The target was 6-phosphogluconolactonase from Mesorhizobium japonicum.

Target sequence: MAREQLNGASYNWNAFPDRPQLAVALAGRVADRLTRAIAERGTAVLAVSGGTTPTKFFAALSAMPIAWDKVIVTLVDERFVPASSPRSNAGLVAANLLQNAAKAARFVPLYHEASGIEDAAASDDAALRSLPWPLDVVVLGMGPDGHTASFFPDADDLAELLDPASDRIILPVHAASAGEPRLTLTLARIIDAGFIALHIEGEDKRTAFDGAVAPGPRKPIRAVLDAAPRPVEVFWAP

Starting minibinder sequence: MKEKYNLNNPEDYEEYDEWFLETIDEYAEKGDFAEFKRLLKEKAGGSPQYILFVAAFYKKYKAYQAKNK

Folding the sequences together gives this model.
Amino acid sequence: MAREQLNGASYNWNAFPDRPQLAVALAGRVADRLTRAIAERGTAVLAVSGGTTPTKFFAALSAMPIAWDKVIVTLVDERFVPASSPRSNAGLVAANLLQNAAKAARFVPLYHEASGIEDAAASDDAALRSLPWPLDVVVLGMGPDGHTASFFPDADDLAELLDPASDRIILPVHAASAGEPRLTLTLARIIDAGFIALHIEGEDKRTAFDGAVAPGPRKPIRAVLDAAPRPVEVFWAP
Amino acid sequence: MKEKYNLNNPEDYEEYDEWFLETIDEYAEKGDFAEFKRLLKEKAGGSPQYILFVAAFYKKYKAYQAKNK
């Protein structure tokens, strides 16, 4: 039986002429899904990723006229640093997304001061259980190596991170390629989201994505594509 | 007959993947998620990469469960 017969990876490719047009389109799609969730269940939960890629998207989304006081924003993953650090995803979200109309949203961080990341992750896992799961929207990024969230191929506990049936919400990540410890949502929480977007830009990211969906040894991004019940919506611009 | 595979070895990876592809429908149809996860882990000989196959199995398993509800 050929590998391609069981290639469960499914995605829709949404290409845009430039990054500003991508940002506006993605913001529109996310705002629409959040509005539907609010209409259906009175609240919406959005998880976002950091890095430089989402900045225009954050700005565009922040101005969308939705009921932001009913939106909870959290992170896909985070460095184990306070929000004041330039490496903080919480800091990036505060500066770029939690502006304009979106100031009214409730933000739930992953980082908090603790004796170590293991204690922080355990505390997050317990505290985040009170959120109105599942996520309505998750917006993922991807590294040049094809990782998403903090699912690095060399992570010490990769099997725990990527168990699609796990009841865990947040786990700590130790991986040499990560450069520093991370706090991450698990695969199980990401694949349960009502809408999963992957926001990537540039030819290098297009090449990395094409490699991840090609036949051959599976990479962690494939776990999301393979396990998700609906196609992942990939948003790409040169 | 291989009882365990070394998933860092390319030939073993291919054989494991072929065995996976030949076996996946049987376990999805039976509804044996936990048992197939256990089997995938056992045959991977300590490699955490088995979990990538569990992820690929999960969607097919859920599709069979939805049909049989």
């Amino acid at each position: 039986m050929a590998r391609e017969q069981l290639n469960g990876a499914s995605y829709n490719w949404n290409a845009f002429p430039d990054r500003p047009q991508l940002a506006v389109a993605l913001a529109g799609r996310v705002a629409d899904r959040l509005t539907r969730a609010i209409a259906e269940r009175g609240t919406a939960v959005l998880a976002v990723s950091g890095g430089t890629t989402p900045t225009k998207f954050f700005a565009a989304l922040s101005a969308m006229p939705i009921a932001w006081d009913k939106v909870i924003v959290t992170l896909v993953d985070e460095r184990f640093v306070p929000a004041s650090s330039p490496r903080s995803n919480a800091g990036l979200v505060a500066a770029n997304l939690l502006q304009n109309a979106a100031k009214a949203a409730r933000f739930v961080p992953l980082y908090h001061e603790a004796s170590g990341i293991e204690d922080a992750a355990a505390s997050d896992d317990a505290a985040l259980r009170s959120l109105p799961w599942p996520l309505d929207v998750v917006v993922l990024g991807m590294g040049p190596d094809g990782h998403t969230a903090s699912f690095f191929p060399d992570a010490d506990d990769l099997a725990e991170l990527l168990d699609p049936a796990s009841d865990r919400i947040i786990l700590p990540v130790h991986a040499a390629s990560a450069g520093e410890p991370r706090l991450t949502l698990t695969l199980a929480r990401i694949i349960d989201a009502g809408f999963i977007a992957l926001h990537i830009e540039g030819e290098d990211k297009r090449t990395a994505f094409d490699g991840a969906v090609a036949p051959g040894p599976r990479k962690p991004i494939r776990a999301v594509l393979d396990a998700a019940p609906r196609p992942v919506e990939v948003f790409w611009a040169p | 007959m291989k009882e365990k595979y070394n998933l860092n070895n390319p030939e073993d990876y291919e054989e494991y993947d072929e065995w996976f592809l030949e076996t996946i429908d049987e376990y999805a149809e039976k509804g044996d998620f936990a048992e197939f996860k256990r089997l995938l882990k056992e045959k991977a000989g300590g490699s955490p990469q088995y979990i990538l196959f569990v992820a690929a199995f999960y969607k097919k398993y859920k599709a069979y469960q939805a049909k049989n509800k």

All structures and binding changes described here were predicted by computation, and none was measured.

Mutant 1 made the binder swaps D17E and I51V and was a far poorer predicted binder than the start. E17 kept the salt bridge to target R218 but traded the one to R3 for a hydrogen bond to N7. I51 had rested against target A159, L162 and D163, whereas the shorter valine reached only A159. Binder Y13 and Y50 also lost their original contacts, so the cost could not be assigned to one swap. The start remained the running best.

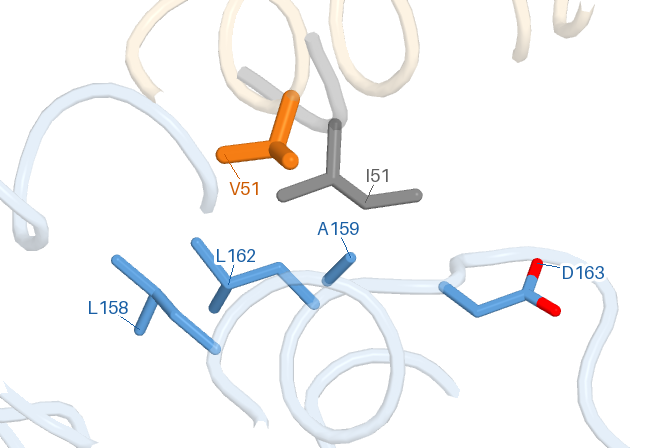
I51V beside target L158, A159, L162 and D163, with the old side chain in gray, the new one in orange and target residues in blue. Here and below, any dashes link polar atoms that lie close in one sampled model; the description keeps to bonds found in a majority of the models.

Mutant 2, Y50I with Y58V, was a much poorer predicted binder and was dropped. Y50 had covered target A159, and Y58 had lain across target P164, A165 and I191. With both rings gone, the binder could not be placed reliably on the target. The smaller branched side chains may have been unable to span these nonpolar surfaces.

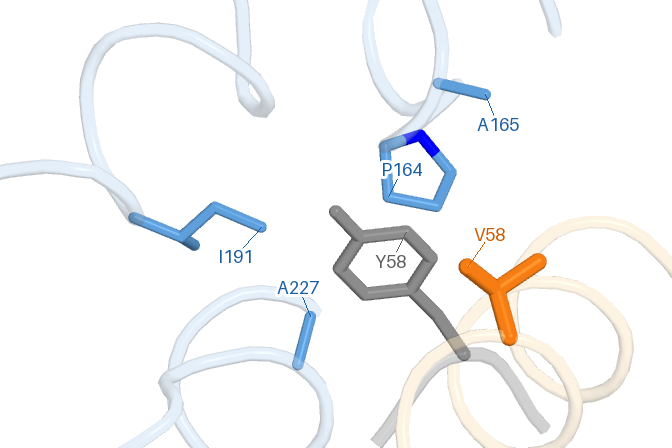
Y58V with target P164, A165, I191 and A227.

Mutant 3 combined D25F and L52F, giving a slightly better predicted binder. L52 had met only target R218, while F52 also reached L158, L162, K219, P220 and A223. A broad ring plausibly suited this patch of nonpolar residues and long side-chain stems. F25 found target L6, where aspartate had lacked a stable partner, and binder Q49 gained a hydrogen bond to the target R218 backbone. Both swaps entered the running best, their separate shares unknown.

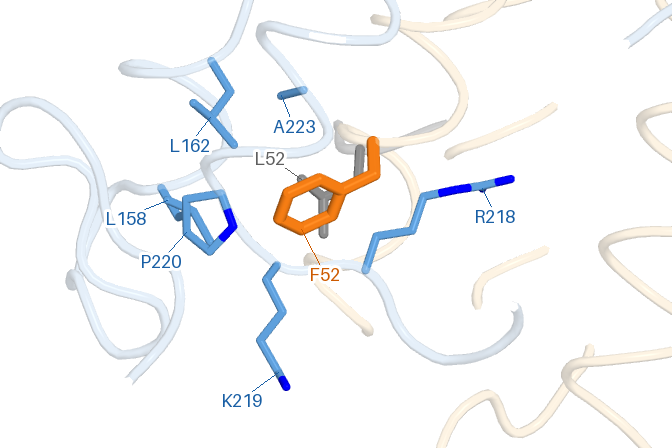
L52F among target L158, L162, R218, K219, P220 and A223.

Mutant 4 carried Q49M and K67L and was about as good a predicted binder as the running best. Methionine gave up glutamine's hydrogen bond to the target R218 backbone and only grazed P217 and R218. Binder position 67 stayed off the interface. New contacts from binder K60 to target E4 and Q5 may have offset the loss. Neither swap was kept.

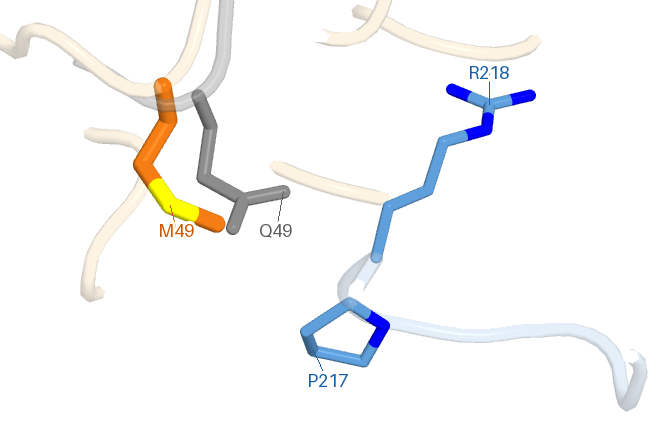
Q49M next to target P217 and R218.

Mutant 5, with I24R and F25E, was a better predicted binder and became the running best. The contacts did not explain why: neither new residue held the target consistently, and target L6 lost its packing against binder positions 21 and 25. One possibility was that charged side chains suited exposed sites on the binder's first helix.

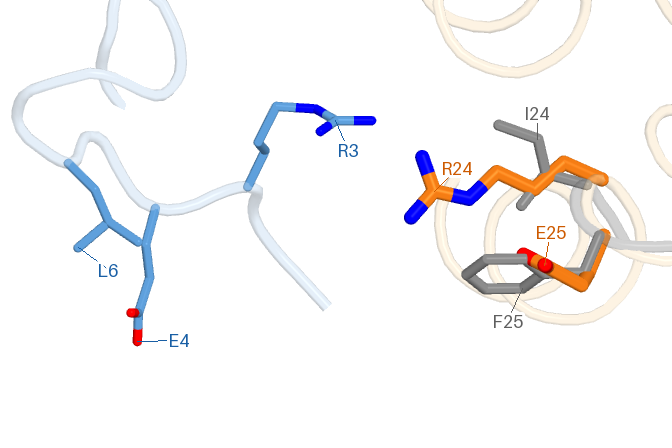
I24R and F25E near target R3, E4 and L6.

Mutant 6 introduced R24A and E25F and came out as a comparable predicted binder. Neither position had a lasting target contact before or after, although binder Y13 lost its hydrogen bond to the target R218 backbone. Removing both charges cost little, which argued against charge alone as the source of the previous gain. The running best kept R24 and E25.

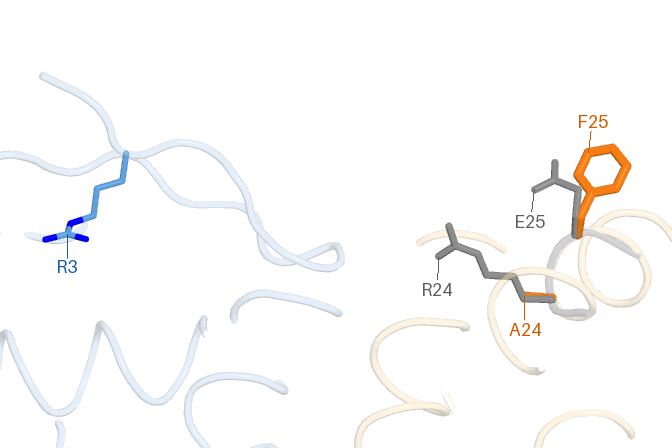
R24A and E25F with target R3.

Mutant 7, Q65E plus N68K, was neither a better nor a poorer predicted binder. Both sites lay near the end of the binder's third helix, away from the target, which probably explained why new charges there mattered little. The swaps were set aside.

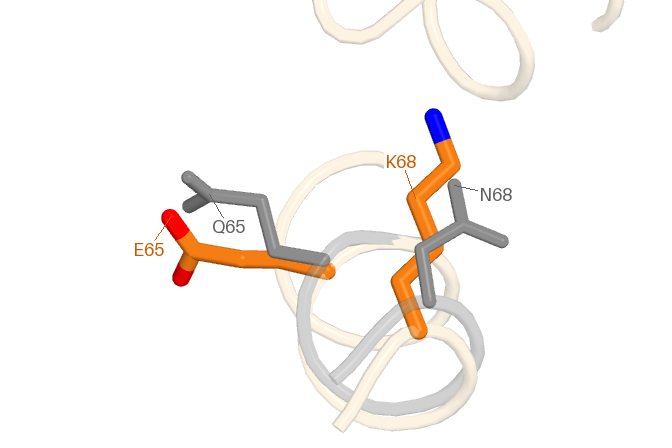
Q65E and N68K, with no target residue near enough to draw.

Mutant 8 brought together N8D, E25F and Q65E and was much the same predicted binder as the running best. F25 and binder R24 now leaned on target L6, and binder E22 gained a backbone hydrogen bond with target R3. The binder's loop position 8 and helical position 65 remained out of contact. The added contacts brought no clear benefit, and nothing was carried forward.

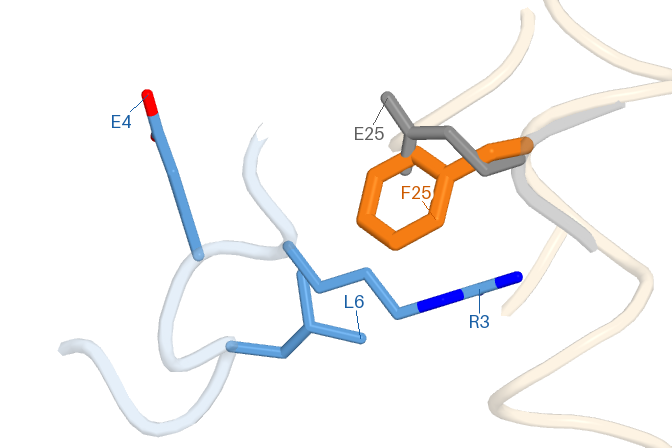
E25F beside target R3, E4 and L6.

Mutant 9 paired K37H with I51V and was an equivalent predicted binder, so the running best stood. Histidine lost the salt bridge from the binder's second helix to target D163, suggesting that this bridge was dispensable. V51 kept target A159 and exchanged L162 for L158. Valine was tolerated here despite its presence in mutant 1, perhaps because binder F52 now also covered target L162.

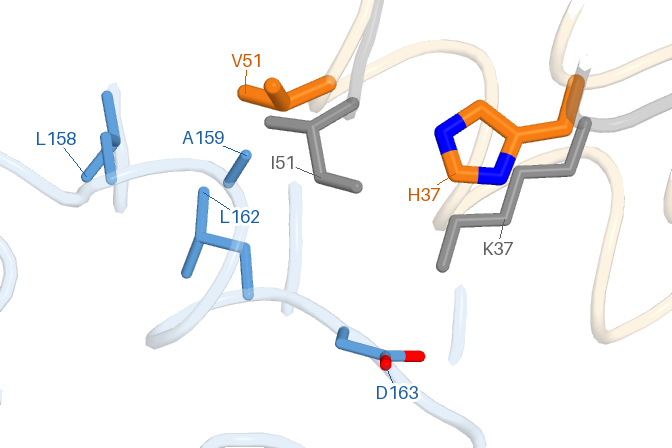
I51V and K37H with target L158, A159, L162 and D163.

Mutant 10, Y13F with F53Q, was a similar predicted binder and was not kept. Without the hydroxyl, F13 lost tyrosine's hydrogen bonds to target G216 and R218, but its ring still lay along the G216–R218 loop. Q53 only brushed target R218, against which F53 had packed. Binder E14 and D17 gained salt bridges to target R3, which may have compensated.

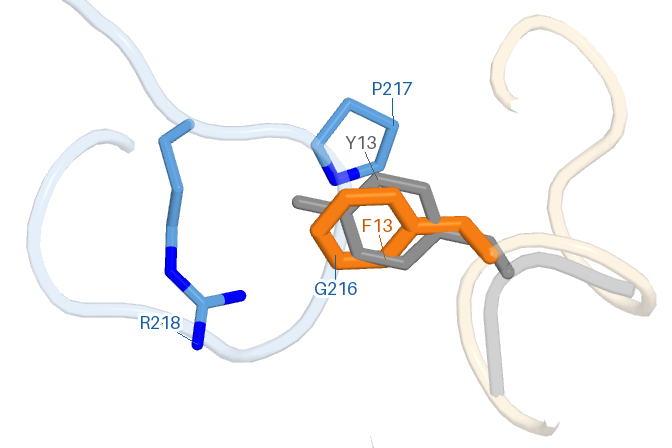
Y13F along target G216, P217 and R218.

Mutant 11 made the swaps D17E and K60E and was about level with the running best as a predicted binder. The longer acid at position 17 preserved the salt bridge to target R218, and position 60 had no regular partner with either charge. Each swap from mutant 1 had now been tolerated, so that early loss probably depended on their pairing or on the starting background. The running best was unchanged.

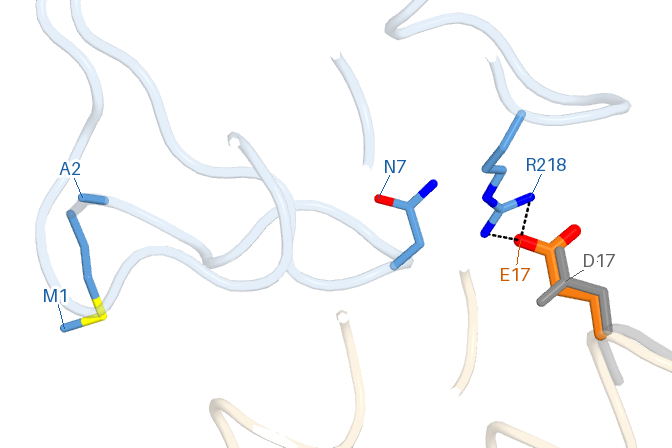
D17E with target M1, A2, N7 and R218.

Mutant 12, D32L and Q49E, was no better or poorer a predicted binder. Binder loop position 32 stayed clear of the target. E49 lost the packing on target P217 and the hydrogen bond to the R218 backbone, and it formed no salt bridge with that arginine despite its opposite charge. As in mutant 4, the glutamine's contacts seemed replaceable, with others appearing elsewhere. Both swaps were left behind.

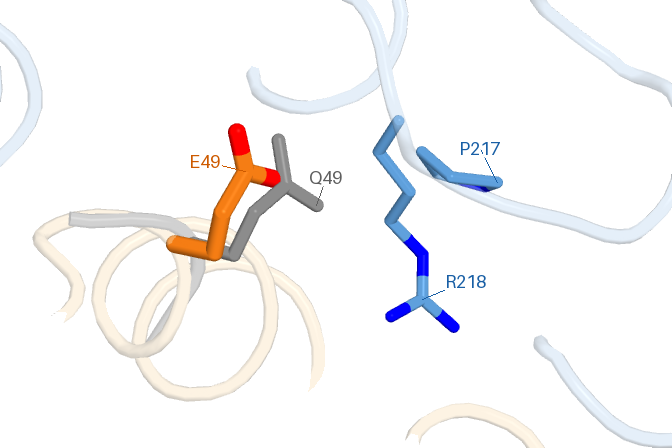
Q49E next to target P217 and R218.

Mutant 13 combined E25F, S47H and K60I, and the result was a better predicted binder. None of the old residues had engaged the target steadily. Now F25 lay against target R3 and L6, binder I60 and A63 also closed around L6, and binder R24 hydrogen-bonded to target N7. H47, in a binder loop, made no lasting contact. E25F had brought no gain in mutants 6 and 8, so the leucine may have needed nonpolar cover from both the first and third helices, though an effect of H47 could not be excluded. All three swaps joined the running best.

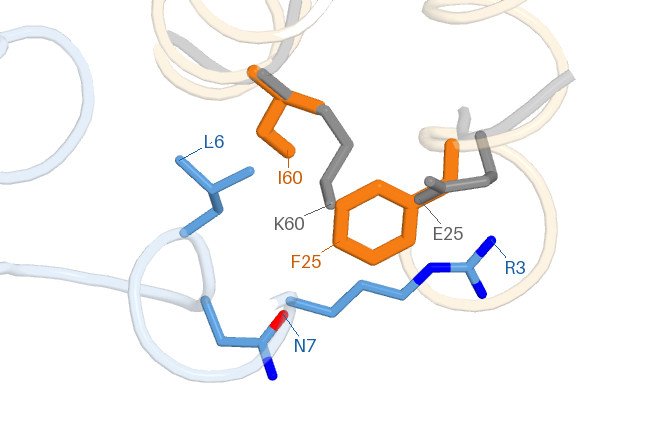
E25F and K60I with target R3, L6 and N7.

Mutant 14, F53Q with Y64K, was a poorer predicted binder and was discarded. Q53 kept only a glancing contact with target R218, and K64 lost tyrosine's light touch on target R3 and L6. Binder R24 also let go of target N7, as binder F25 did of target R3. Since F53Q had been tolerated in mutant 10, loosening around the target's N-terminal segment may have contributed.

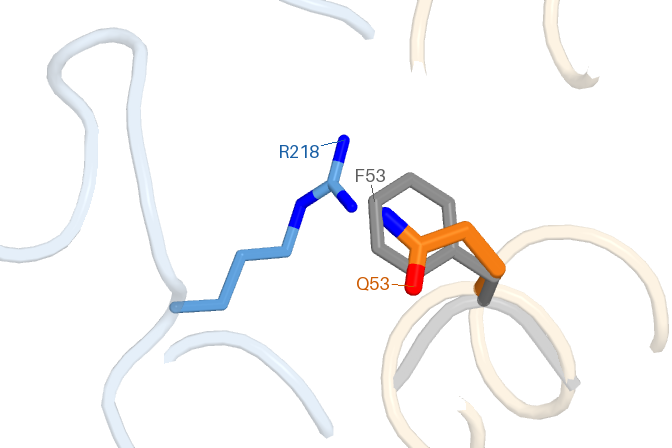
F53Q beside target R218.

Mutant 15 carried F25T and F52E and was a far poorer predicted binder. T25 no longer reached target R3 or L6. Of the broad patch under F52, E52 retained only target R218, and binder Y13 lost its packing on target G216 and P217. A carboxylate was probably ill suited to the nonpolar surface of target L158, L162 and P220, although both rings were removed at once. The running best kept its phenylalanines.

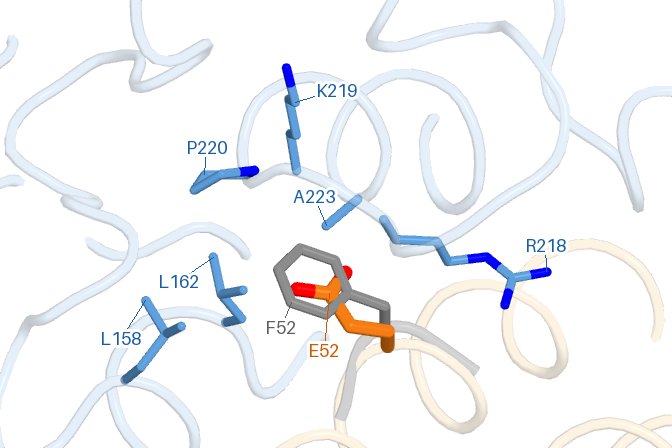
F52E among target L158, L162, R218, K219, P220 and A223.

Mutant 16, Y13I together with F53Q, gave a poorer predicted binder and was not adopted. I13 still touched target G216 and P217 but lacked tyrosine's hydrogen bond to the R218 backbone. Q53 again only skimmed target R218, and binder Q49 stopped packing against it. F13 had accompanied the same glutamine without penalty in mutant 10, hinting that the ring at position 13 mattered more than its hydroxyl, though the backgrounds differed.

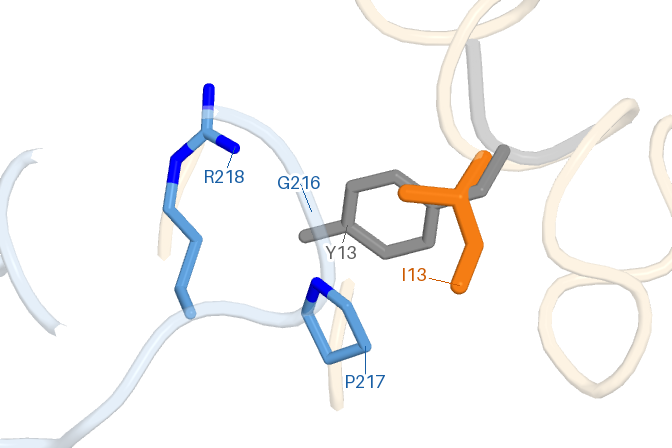
Y13I along target G216, P217 and R218.

The overall best was mutant 13, a far better predicted binder than the start, with a confidently modelled interface. It differed from the start by I24R, D25F, S47H, L52F and K60I.

Final binder sequence: MKEKYNLNNPEDYEEYDEWFLETRFEYAEKGDFAEFKRLLKEKAGGHPQYIFFVAAFYKIYKAYQAKNK

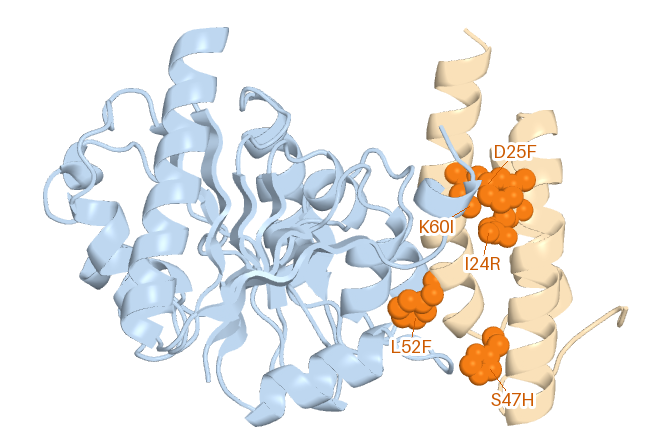
The final complex, with the target in pale blue, the binder in pale orange and side chains that differ from the start as orange spheres.

Against this target, the predictions favored a largely nonpolar, aromatic face on the binder's third helix. They preferred phenylalanine at binder position 52, spanning target L158, L162, R218–P220 and A223. They also favored keeping the binder's tyrosine pair, Y50 on target A159 and Y58 on target P164, A165 and I191. Around target L6, the best arrangement had hydrophobic residues at binder positions 25 and 60 together, with binder R24 reaching target N7. The target's G216–R218 loop appeared best served by an aromatic ring at binder position 13 and an acid at 17 to pair with the arginine, with phenylalanine the safer choice at 53.

Because swaps always came in groups, these preferences for single positions remained inferences. The predictions tolerated replacing binder K37 and Q49, and changes at the outlying positions 8, 32, 65, 67 and 68 made little difference. What they disfavored most were designs that put a charge at 52 while shrinking 25, replaced both Y50 and Y58 with smaller branched residues, or combined D17E with I51V in the starting binder.